The binder covered a stretch of β-strands and their neighboring loops on a YdhG-like domain-containing protein from Mycoplasmatota. Tyrosines, phenylalanines and a methionine lay on one side of this surface, and histidines, small polar residues and an arginine on the other. The starting design, a 64-residue minibinder, met it mainly through its third helix.

Target sequence: MNDVDLFLTELTPEAAARLSAILAHMRANHPELRDGLYYGMPAWRIGKYDFIAFSFHAAHYTLHTLDFDFLETIRARHPKAKFGKGSYRIKYQDEPASAELPMILDDLVRRMPLR

Starting binder: MAEFIRDTRAFIDEVERRARSGAARESIRRFRSSFEAAVRAGDDSEAIDVFFRLDAAKGDLLNQ

In silico complex, binder last:
């Protein structure tokens, strides 16, 4: 059981369901990336600036990235969602936003300098 | 979050102590201000965002 699997056991059922789906997608579709904890958060990291991380809160979970230009493309599709400069918040009750996340993750990985 | 906030404050203090220029120190103070505002608002996602941005900028700031 790796560190992220242990992290999962401490989440509320709603947060755990979201992280479990993210893990399943990333492990199946991007096996070259290892999941782990980065500053205590589930993350996929290949460098100081090249990471995807998630934090989990009472009513929402948050995608963290330093790919600011990419976040602006999400903002254009979700003008009412809440964003920081490097973060995108997804309410647990927003099922369509969660359903879009696999596509977002695939796009983020494609933008990483993995090759 | 309490542990994260404590650790981040120590991190910001350390980066500011290591900074070699007034410009770098002023930039670090702006990061601190943004971080503390997020903490006061209870905005955990923003506090984490600010931390990641400072951590990414640290190398450049310490080389100024």
């Amino acid at each position: 059981m790796n560190d992220v699997d242990l992290f999962l056991t401490e989440l509320t059922p709603e947060a755990a369901a979201r992280l479990s789906a993210i893990l399943a997608h990333m492990r199946a579709n991007h096996p070259e990336l290892r999941d782990g904890l980065y500053y205590g958060m589930p993350a996929w990291r290949i460098g100081k600036y090249d990471f995807i991380a998630f934090s989990f809160h009472a009513a929402h979970y948050t995608l963290h990235t330093l790919d600011f230009d990419f976040l602006e493309t999400i903002r254009a599709r979700h003008p009412k969602a809440k964003f920081g400069k490097g973060s995108y918040r997804i309410k647990y009750q927003d099922e369509p936003a969660s359903a879009e996340l696999p596509m977002i993750l695939d796009d983020l990985v494609r933008r990483m300098p993995l090759r | 979050m309490a542990e994260f906030i404590r650790d981040t404050r120590a991190f910001i203090d350390e980066v500011e102590r290591r900074a070699r220029s007034g410009a770098a120190r002023e930039s670090i103070r702006r990061f601190r201000s943004s971080f503390e505002a997020a903490v006061r608002a209870g905005d955990d996602s923003e506090a984490i965002d600010v931390f990641f941005r400072l951590d990414a900028a640290k190398g450049d700031l310490l080389n100024q």

All structures and binding changes described here were predicted by a computational model, not observed in experiments. Each design made one or two replacements in the parent sequence, meaning the best binder up to that point, and was compared with it.

## Design 1: D49Y

The binder's Asp49, in the third helix, hydrogen bonded to the backbone of the target's Lys85 and Gly86 and rested against Gly86 and Ser87. D49Y was computed to be strongly unfavorable. The model could not place this variant reliably. A large aromatic ring was probably a poor substitute for a compact carboxylate nestled against a loop backbone.

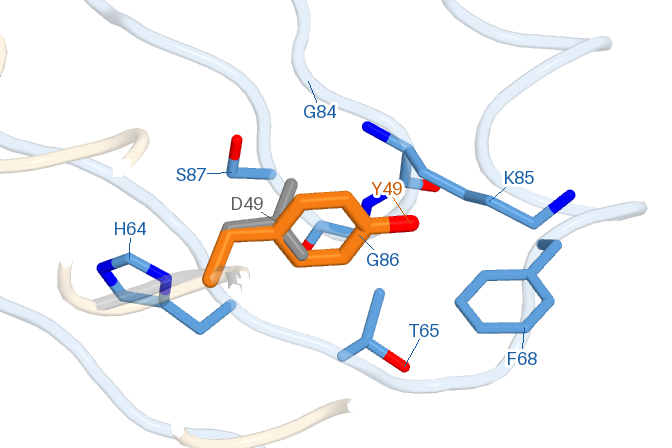
D49Y laid onto the parent's pose near the target's Lys85, Gly86 and Ser87, with the old side chain gray, the new one orange and target residues blue. Here and below, any dashes link polar atoms that lie close in one sampled model; some don't hold up in repeat predictions, and the text doesn't count them.

## Design 2: D44E/S45I

Early in the third helix, the binder's Asp44 grazed the target's His57. Its neighbor Ser45 hydrogen bonded to the target's His57, His60 and Thr62 and lay against Thr62 and Arg89. The calculation disfavored D44E/S45I and gave no dependable pose. Isoleucine cannot make serine's side-chain hydrogen bonds, a plausible cost, though the two replacements could not be judged separately.

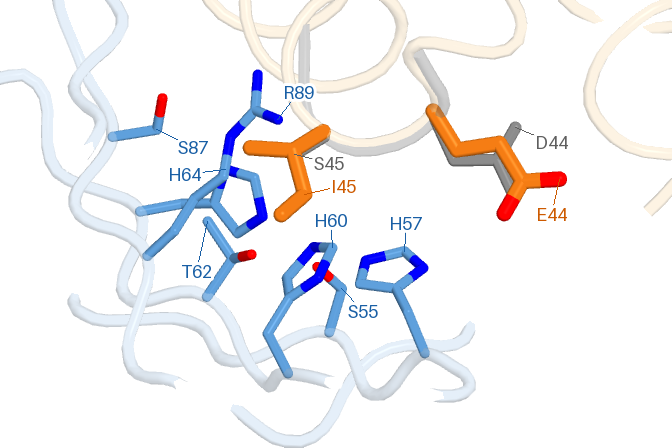
D44E/S45I on the parent's pose, with the target's His57, His60, Thr62 and Arg89.

## Design 3: D49E

D49E lengthened the binder side chain that bonded to the target's Lys85 and Gly86 backbone, keeping its charge. It was computed to be unfavorable, and the binder's position became uncertain. Negative charge alone was evidently not enough, perhaps because the extra methylene carried the carboxylate past its partners.

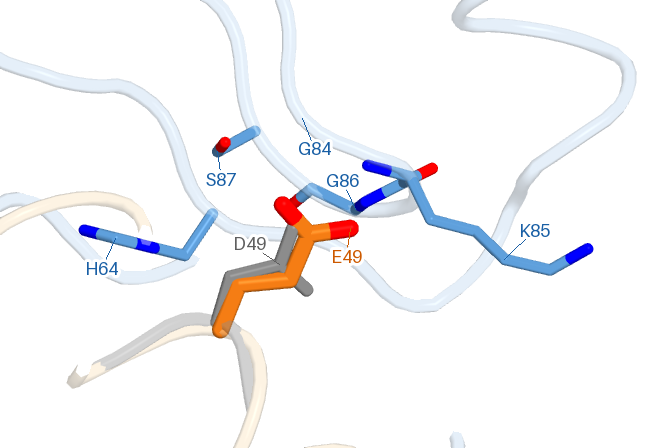
D49E overlaid on the parent's pose beside the target's Lys85, Gly86 and Ser87.

## Design 4: F52Q

The binder's Phe52, midway along the third helix, sat among the target's Tyr38, Met41, Phe51, Ala53 and His64. F52Q was heavily disfavored by the calculation, and no trustworthy complex emerged. A flexible, polar glutamine would probably cover this largely hydrophobic patch much less well than a flat ring.

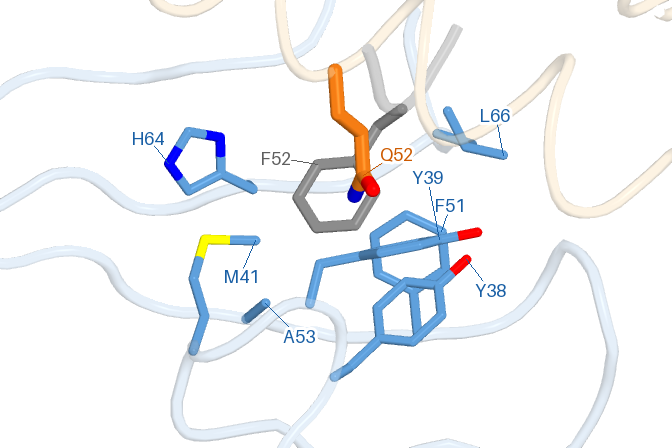
F52Q among the target's Tyr38, Met41, Phe51, Ala53 and His64.

## Design 5: D49R

D49R put a long, positive side chain in place of the binder's aspartate at the target's Lys85 and Gly86. The replacement was computed to be unfavorable, with no settled binding position. Arginine donates hydrogen bonds where aspartate accepts them, so it was unlikely to satisfy the same backbone groups.

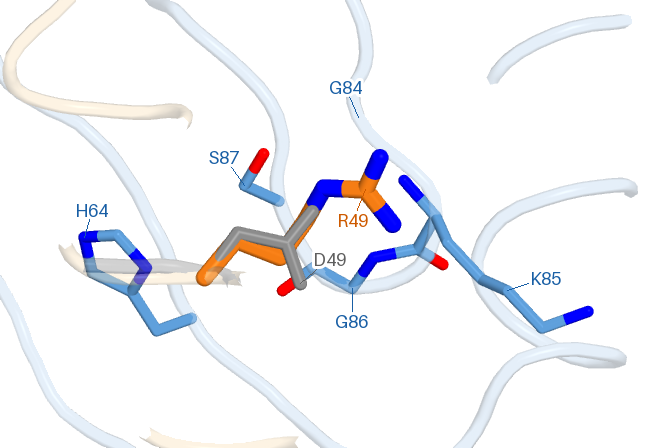
D49R superimposed on the parent's pose near the target's Gly84, Lys85 and Gly86.

## Design 6: A56Q

Farther along the third helix, the binder's Ala56 touched the target's Tyr49 and formed a backbone hydrogen bond with it. The calculation disfavored A56Q and left the docking unresolved. Glutamine has the same backbone, so the likelier problem was a larger side chain where the helix approached the target closely.

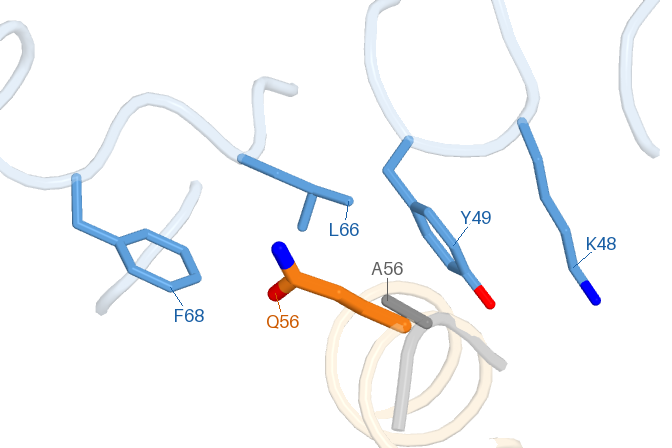
A56Q with the target's Lys48, Tyr49, Leu66 and Phe68.

## Design 7: F52K/R53N

F52K/R53N replaced the binder's ring in the hydrophobic patch along with the adjacent Arg53, which leaned against the target's Phe68 and Lys85. The pair was computed to be highly unfavorable, and its pose was unreliable. Burying a lysine charge would be costly, and asparagine has less reach than arginine, so either or both may have contributed.

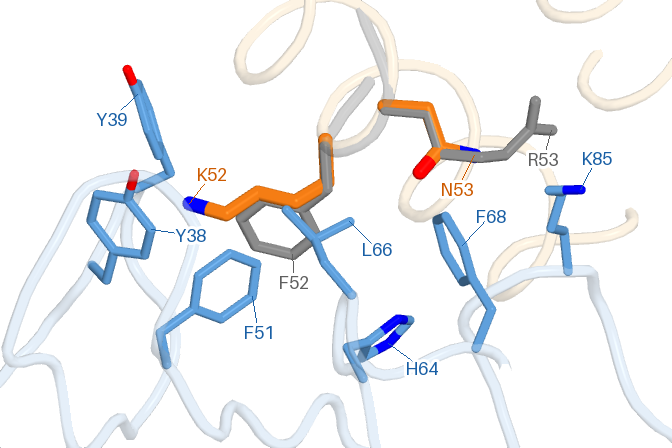
F52K/R53N on the parent's pose, with the target's Tyr38, Phe51, Phe68 and Lys85.

## Design 8: D49N

D49N kept the size and shape of the binder's aspartate at the target's Lys85 and Gly86 backbone but removed its charge. It was disfavored by the calculation, which found no convincing placement. Together with the glutamate result, this suggested that the loop needed both a carboxylate and a short reach.

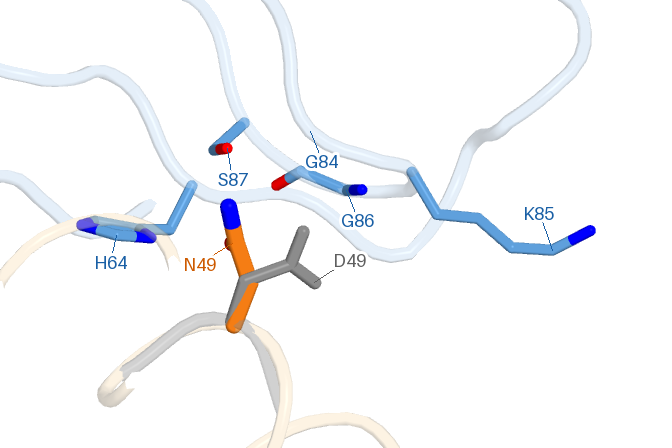
D49N laid onto the parent's pose at the target's Lys85, Gly86 and Ser87.

## Design 9: D49H/R53E

D49H/R53E changed two binder residues that met the target's Lys85: Asp49, bonded to its backbone, and Arg53, which also touched the target's Phe68. The result was computed to be very unfavorable, with no clear binding arrangement. Losing the aspartate fit the earlier pattern, but the share due to reversing the charge at position 53 remained unknown.

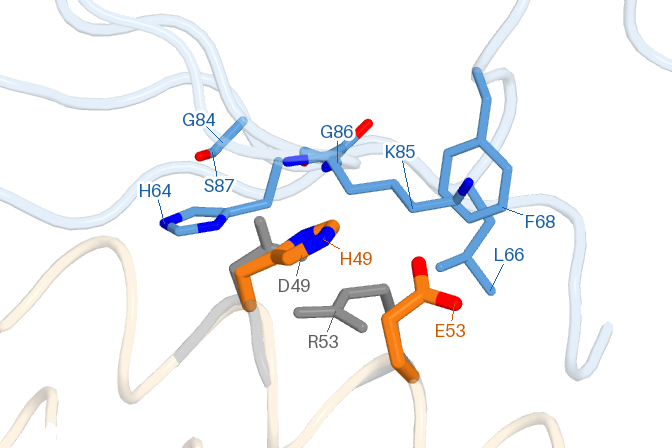
D49H/R53E overlaid on the parent's pose near the target's Phe68, Lys85 and Gly86.

## Design 10: S45A/A56E

S45A/A56E removed the binder hydroxyl that bonded to the target's His57, His60 and Thr62, and put an acid in place of the alanine beside the target's Tyr49. The calculation disfavored the combination and could not orient it with confidence. Lost hydrogen bonds at one site and crowding at the other were both plausible causes.

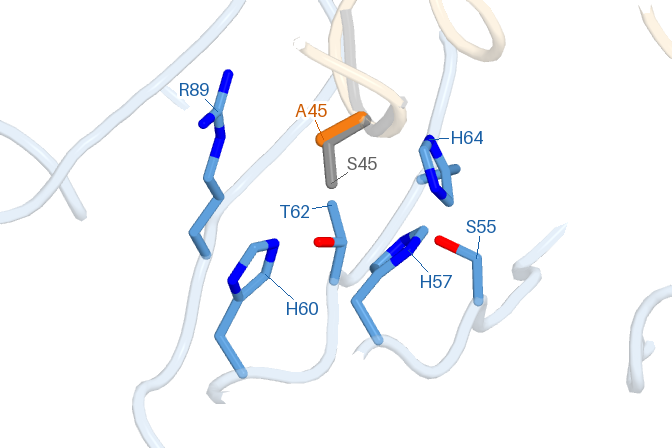
S45A on the parent's pose, with the target's His57, His60 and Thr62.

## Design 11: S45T

S45T added a methyl group to the binder's serine while keeping a hydroxyl for the target's His57, His60 and Thr62. This replacement was computed to be unfavorable, and the pose was doubtful. Branching next to the backbone may have crowded the site or turned the hydroxyl away, and threonine also tends to suit helices poorly.

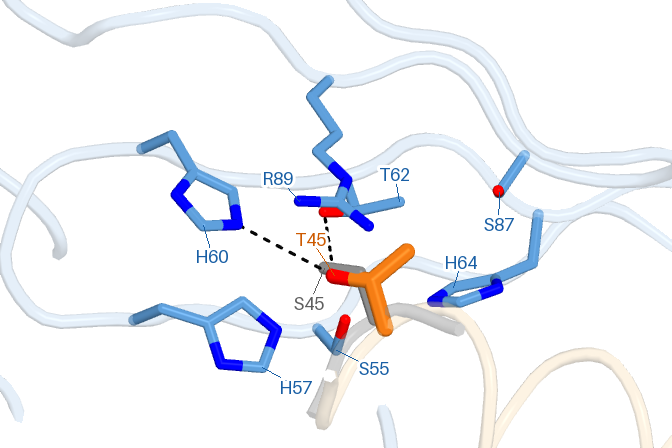
S45T near the target's His57, His60, Thr62 and Arg89.

## Design 12: D7R

The binder's Asp7, in the first helix, had no consistent contact with the target. D7R was favored by the calculation and became part of the parent sequence.

The new arginine only brushed the target's Tyr39. The binder's Phe4 gained contact with that ring, while its Asp55 left Tyr39 and hydrogen bonded to the target's Tyr38 instead. The benefit may have come from this local rearrangement, or from removing an acid from an already acidic binder.

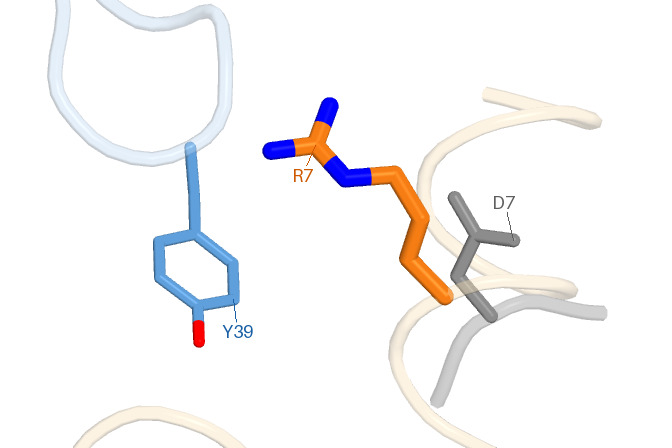
D7R and the target's Tyr39.

## Design 13: S45I/F52I

S45I/F52I put isoleucine at two binder positions, one hydrogen bonded to the target's His57, His60 and Thr62, the other seated in the patch around the target's Met41 and Phe51. It was computed to be strongly unfavorable and yielded no credible pose. Position 52 stayed hydrophobic but lost its ring, and position 45 lost its hydroxyl. Either could have mattered.

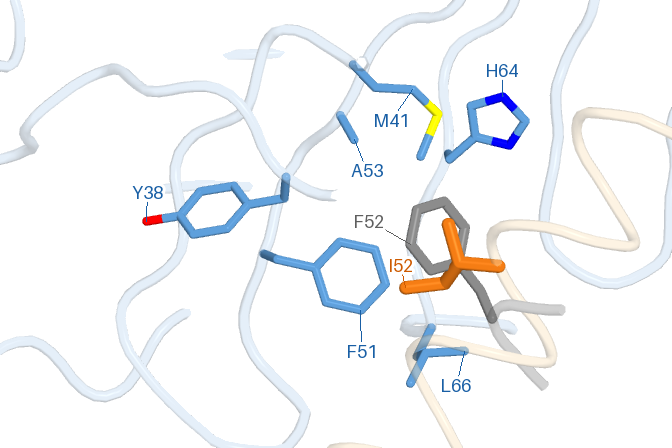
F52I among the target's Tyr38, Met41, Phe51, Ala53 and His64.

## Design 14: K58E

The binder's Lys58, late in the third helix, made only glancing contact with the target's Lys48. K58E was sharply disfavored by the calculation, and the complex was poorly defined. An acid near a target lysine might have seemed a good match, and the contacts did not explain the result. Altered charge interactions within the binder were one possibility.

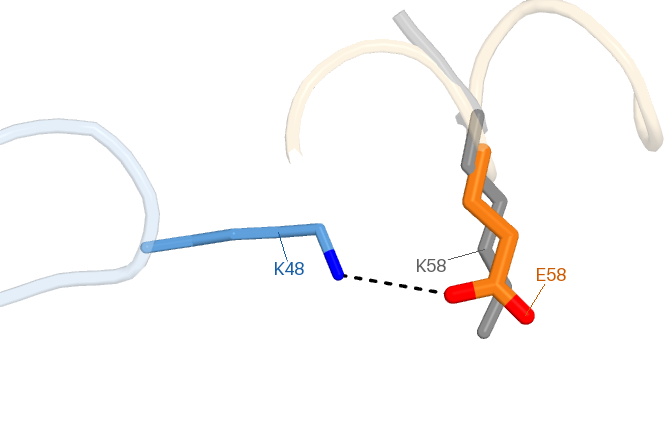
K58E and the target's Lys48.

## Design 15: E46R

The binder's Glu46, near the start of the third helix, lightly touched the target's Gly84 and Arg89. E46R was computed to be highly unfavorable, leaving no reliable placement. The replacement probably turned attraction to Arg89 into repulsion, an effect that can act without close contact.

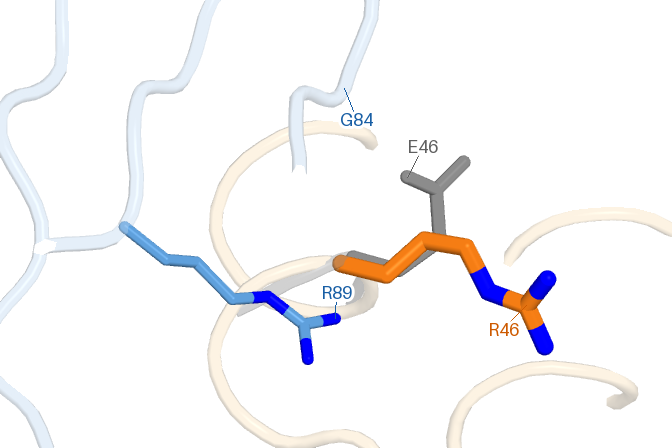
E46R beside the target's Gly84 and Arg89.

## Design 16: S45M

S45M brought a long, nonpolar side chain to the binder position that bonded to the target's His57, His60 and Thr62. The calculation strongly disfavored it and did not settle on a pose. Methionine is comfortable in helices, so its bulk and weak hydrogen bonding were the likelier problems.

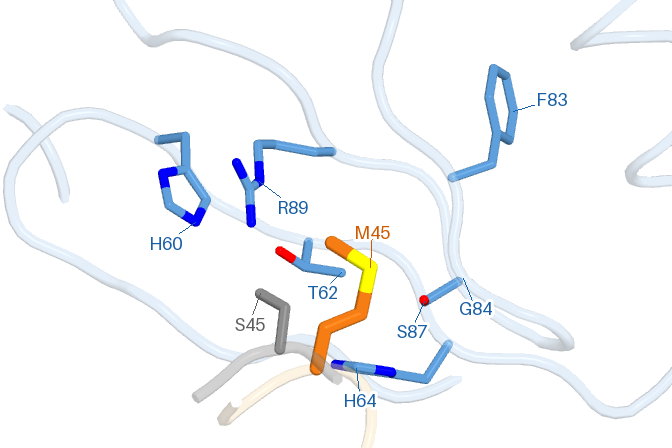
S45M near the target's His60, Thr62, His64 and Arg89.

## Design 17: F11M

The binder's Phe11, in the first helix, just reached the target's Tyr39. F11M was computed to be strongly favorable and joined D7R in the parent sequence.

Met11 itself made no lasting contact with the target. The binder's Asp55 regained its hydrogen bond and close contact with Tyr39, its Asp49 reached the target's Gly84, and its Phe4 drew away from Tyr39. These shifts did not readily explain so large a gain, though a flexible methionine may have let the binder's helices sit together better.

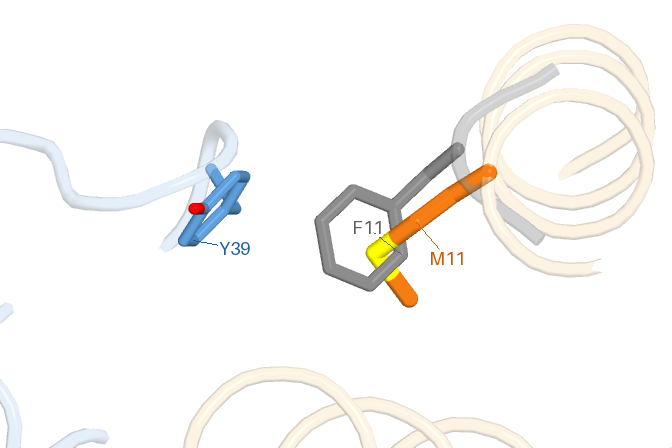
F11M and the target's Tyr39.

## Design 18: S45D/A57E

S45D/A57E placed acids at the binder's Ser45, bonded to the target's His57, His60 and Thr62, and at its Ala57, which had no regular target contact. The calculation favored the pair, and both were carried forward.

Asp45 kept the serine's hydrogen bonds and added a salt bridge to the target's Arg89, while Glu57 skimmed the target's Tyr49. The binder's Phe4 settled against the target's Tyr39 and Met41, and its Arg7 against Tyr39. Its Asp49 lost contact with the target's Gly84 and Ser87 and the bond to the Lys85 backbone. A short, polar side chain with a complementary charge offered an appealing explanation, but neither replacement was tested alone.

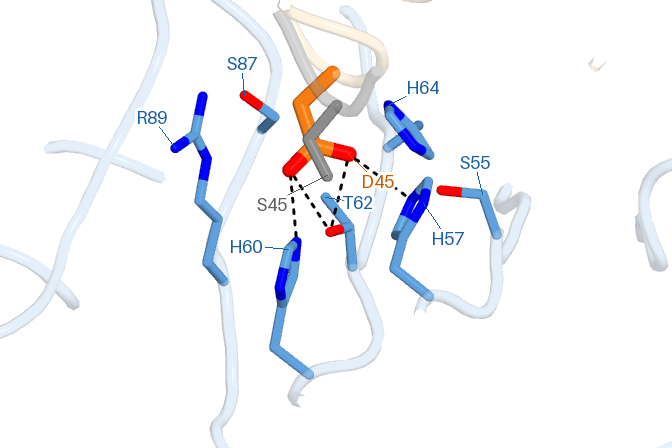
S45D with the target's His57, His60, Thr62 and Arg89.

## Design 19: D45E/F51A

D45E/F51A lengthened the binder acid that bonded to the target's His57, His60, Thr62 and Arg89, and removed the binder's Phe51 ring from the target's Tyr38 and Tyr39. It was computed to be very unfavorable, so the parent sequence was retained.

Glu45 preserved the hydrogen bonds and salt bridge and also pressed against the target's His57, His64 and Ser87. Ala51 lost touch with the target, although the binder's Phe52 and Asp55 picked up contacts with Tyr39. The binder's Arg53 stopped resting on the target's Lys85 but stayed near its like charge. Lost aromatic contact may have been responsible, but so may crowding by the longer acid.

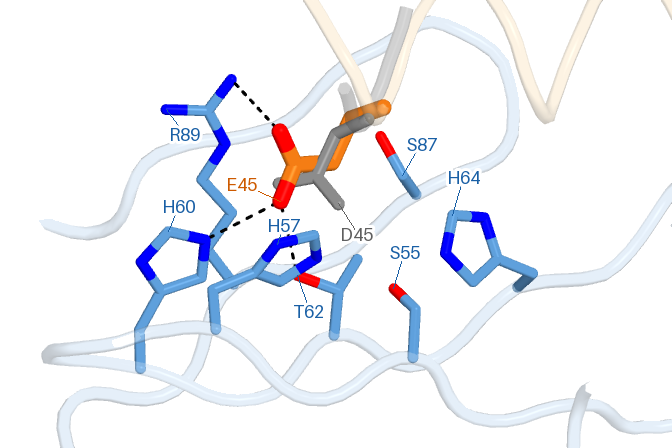
D45E with the target's His57, His60, Thr62, His64 and Arg89.

## What the predictions favored

The best binder was design 18, carrying D7R/F11M/S45D/A57E. It was computed to be far more favorable than the starting design, and its interface was predicted with confidence.

Final binder: MAEFIRRTRAMIDEVERRARSGAARESIRRFRSSFEAAVRAGDDDEAIDVFFRLDAEKGDLLNQ

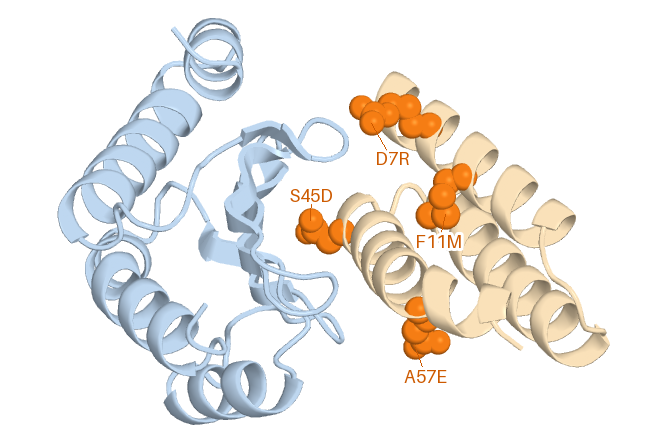
The final complex, with the target pale blue, the binder pale orange and the side chains that differ from the start shown as orange spheres.

The predictions favored a third helix with an aromatic center. The binder's Phe52 covered the target's hydrophobic patch, flanked by the binder's Ile48 against the target's Met41 and His64, and by the binder's Phe51 against the target's Tyr38 and Tyr39. From the first helix, Phe4 and Arg7 also met the target's Tyr39, and methionine was preferred to phenylalanine at position 11.

On the polar side, the calculations favored short acids. In the final model, the binder's Asp49 hydrogen bonded to the target's His64, Ser87 and Gly86 backbone, and every replacement tried there was disfavored. Binder position 45 appeared to need a short hydrogen-bonding side chain, serine or aspartate, and Asp45 joined the binder's Asp43 in pairing with the target's Arg89. Toward the helix's other end, the best design kept a small alanine at position 56 and a salt bridge from its Asp60 to the target's Lys48.

The predictions argued against bulk or branching next to the backbone at binder position 45, a polar residue at 52, a larger one at 56, and charge reversals at 46 and 58, even though those last two residues hardly met the target.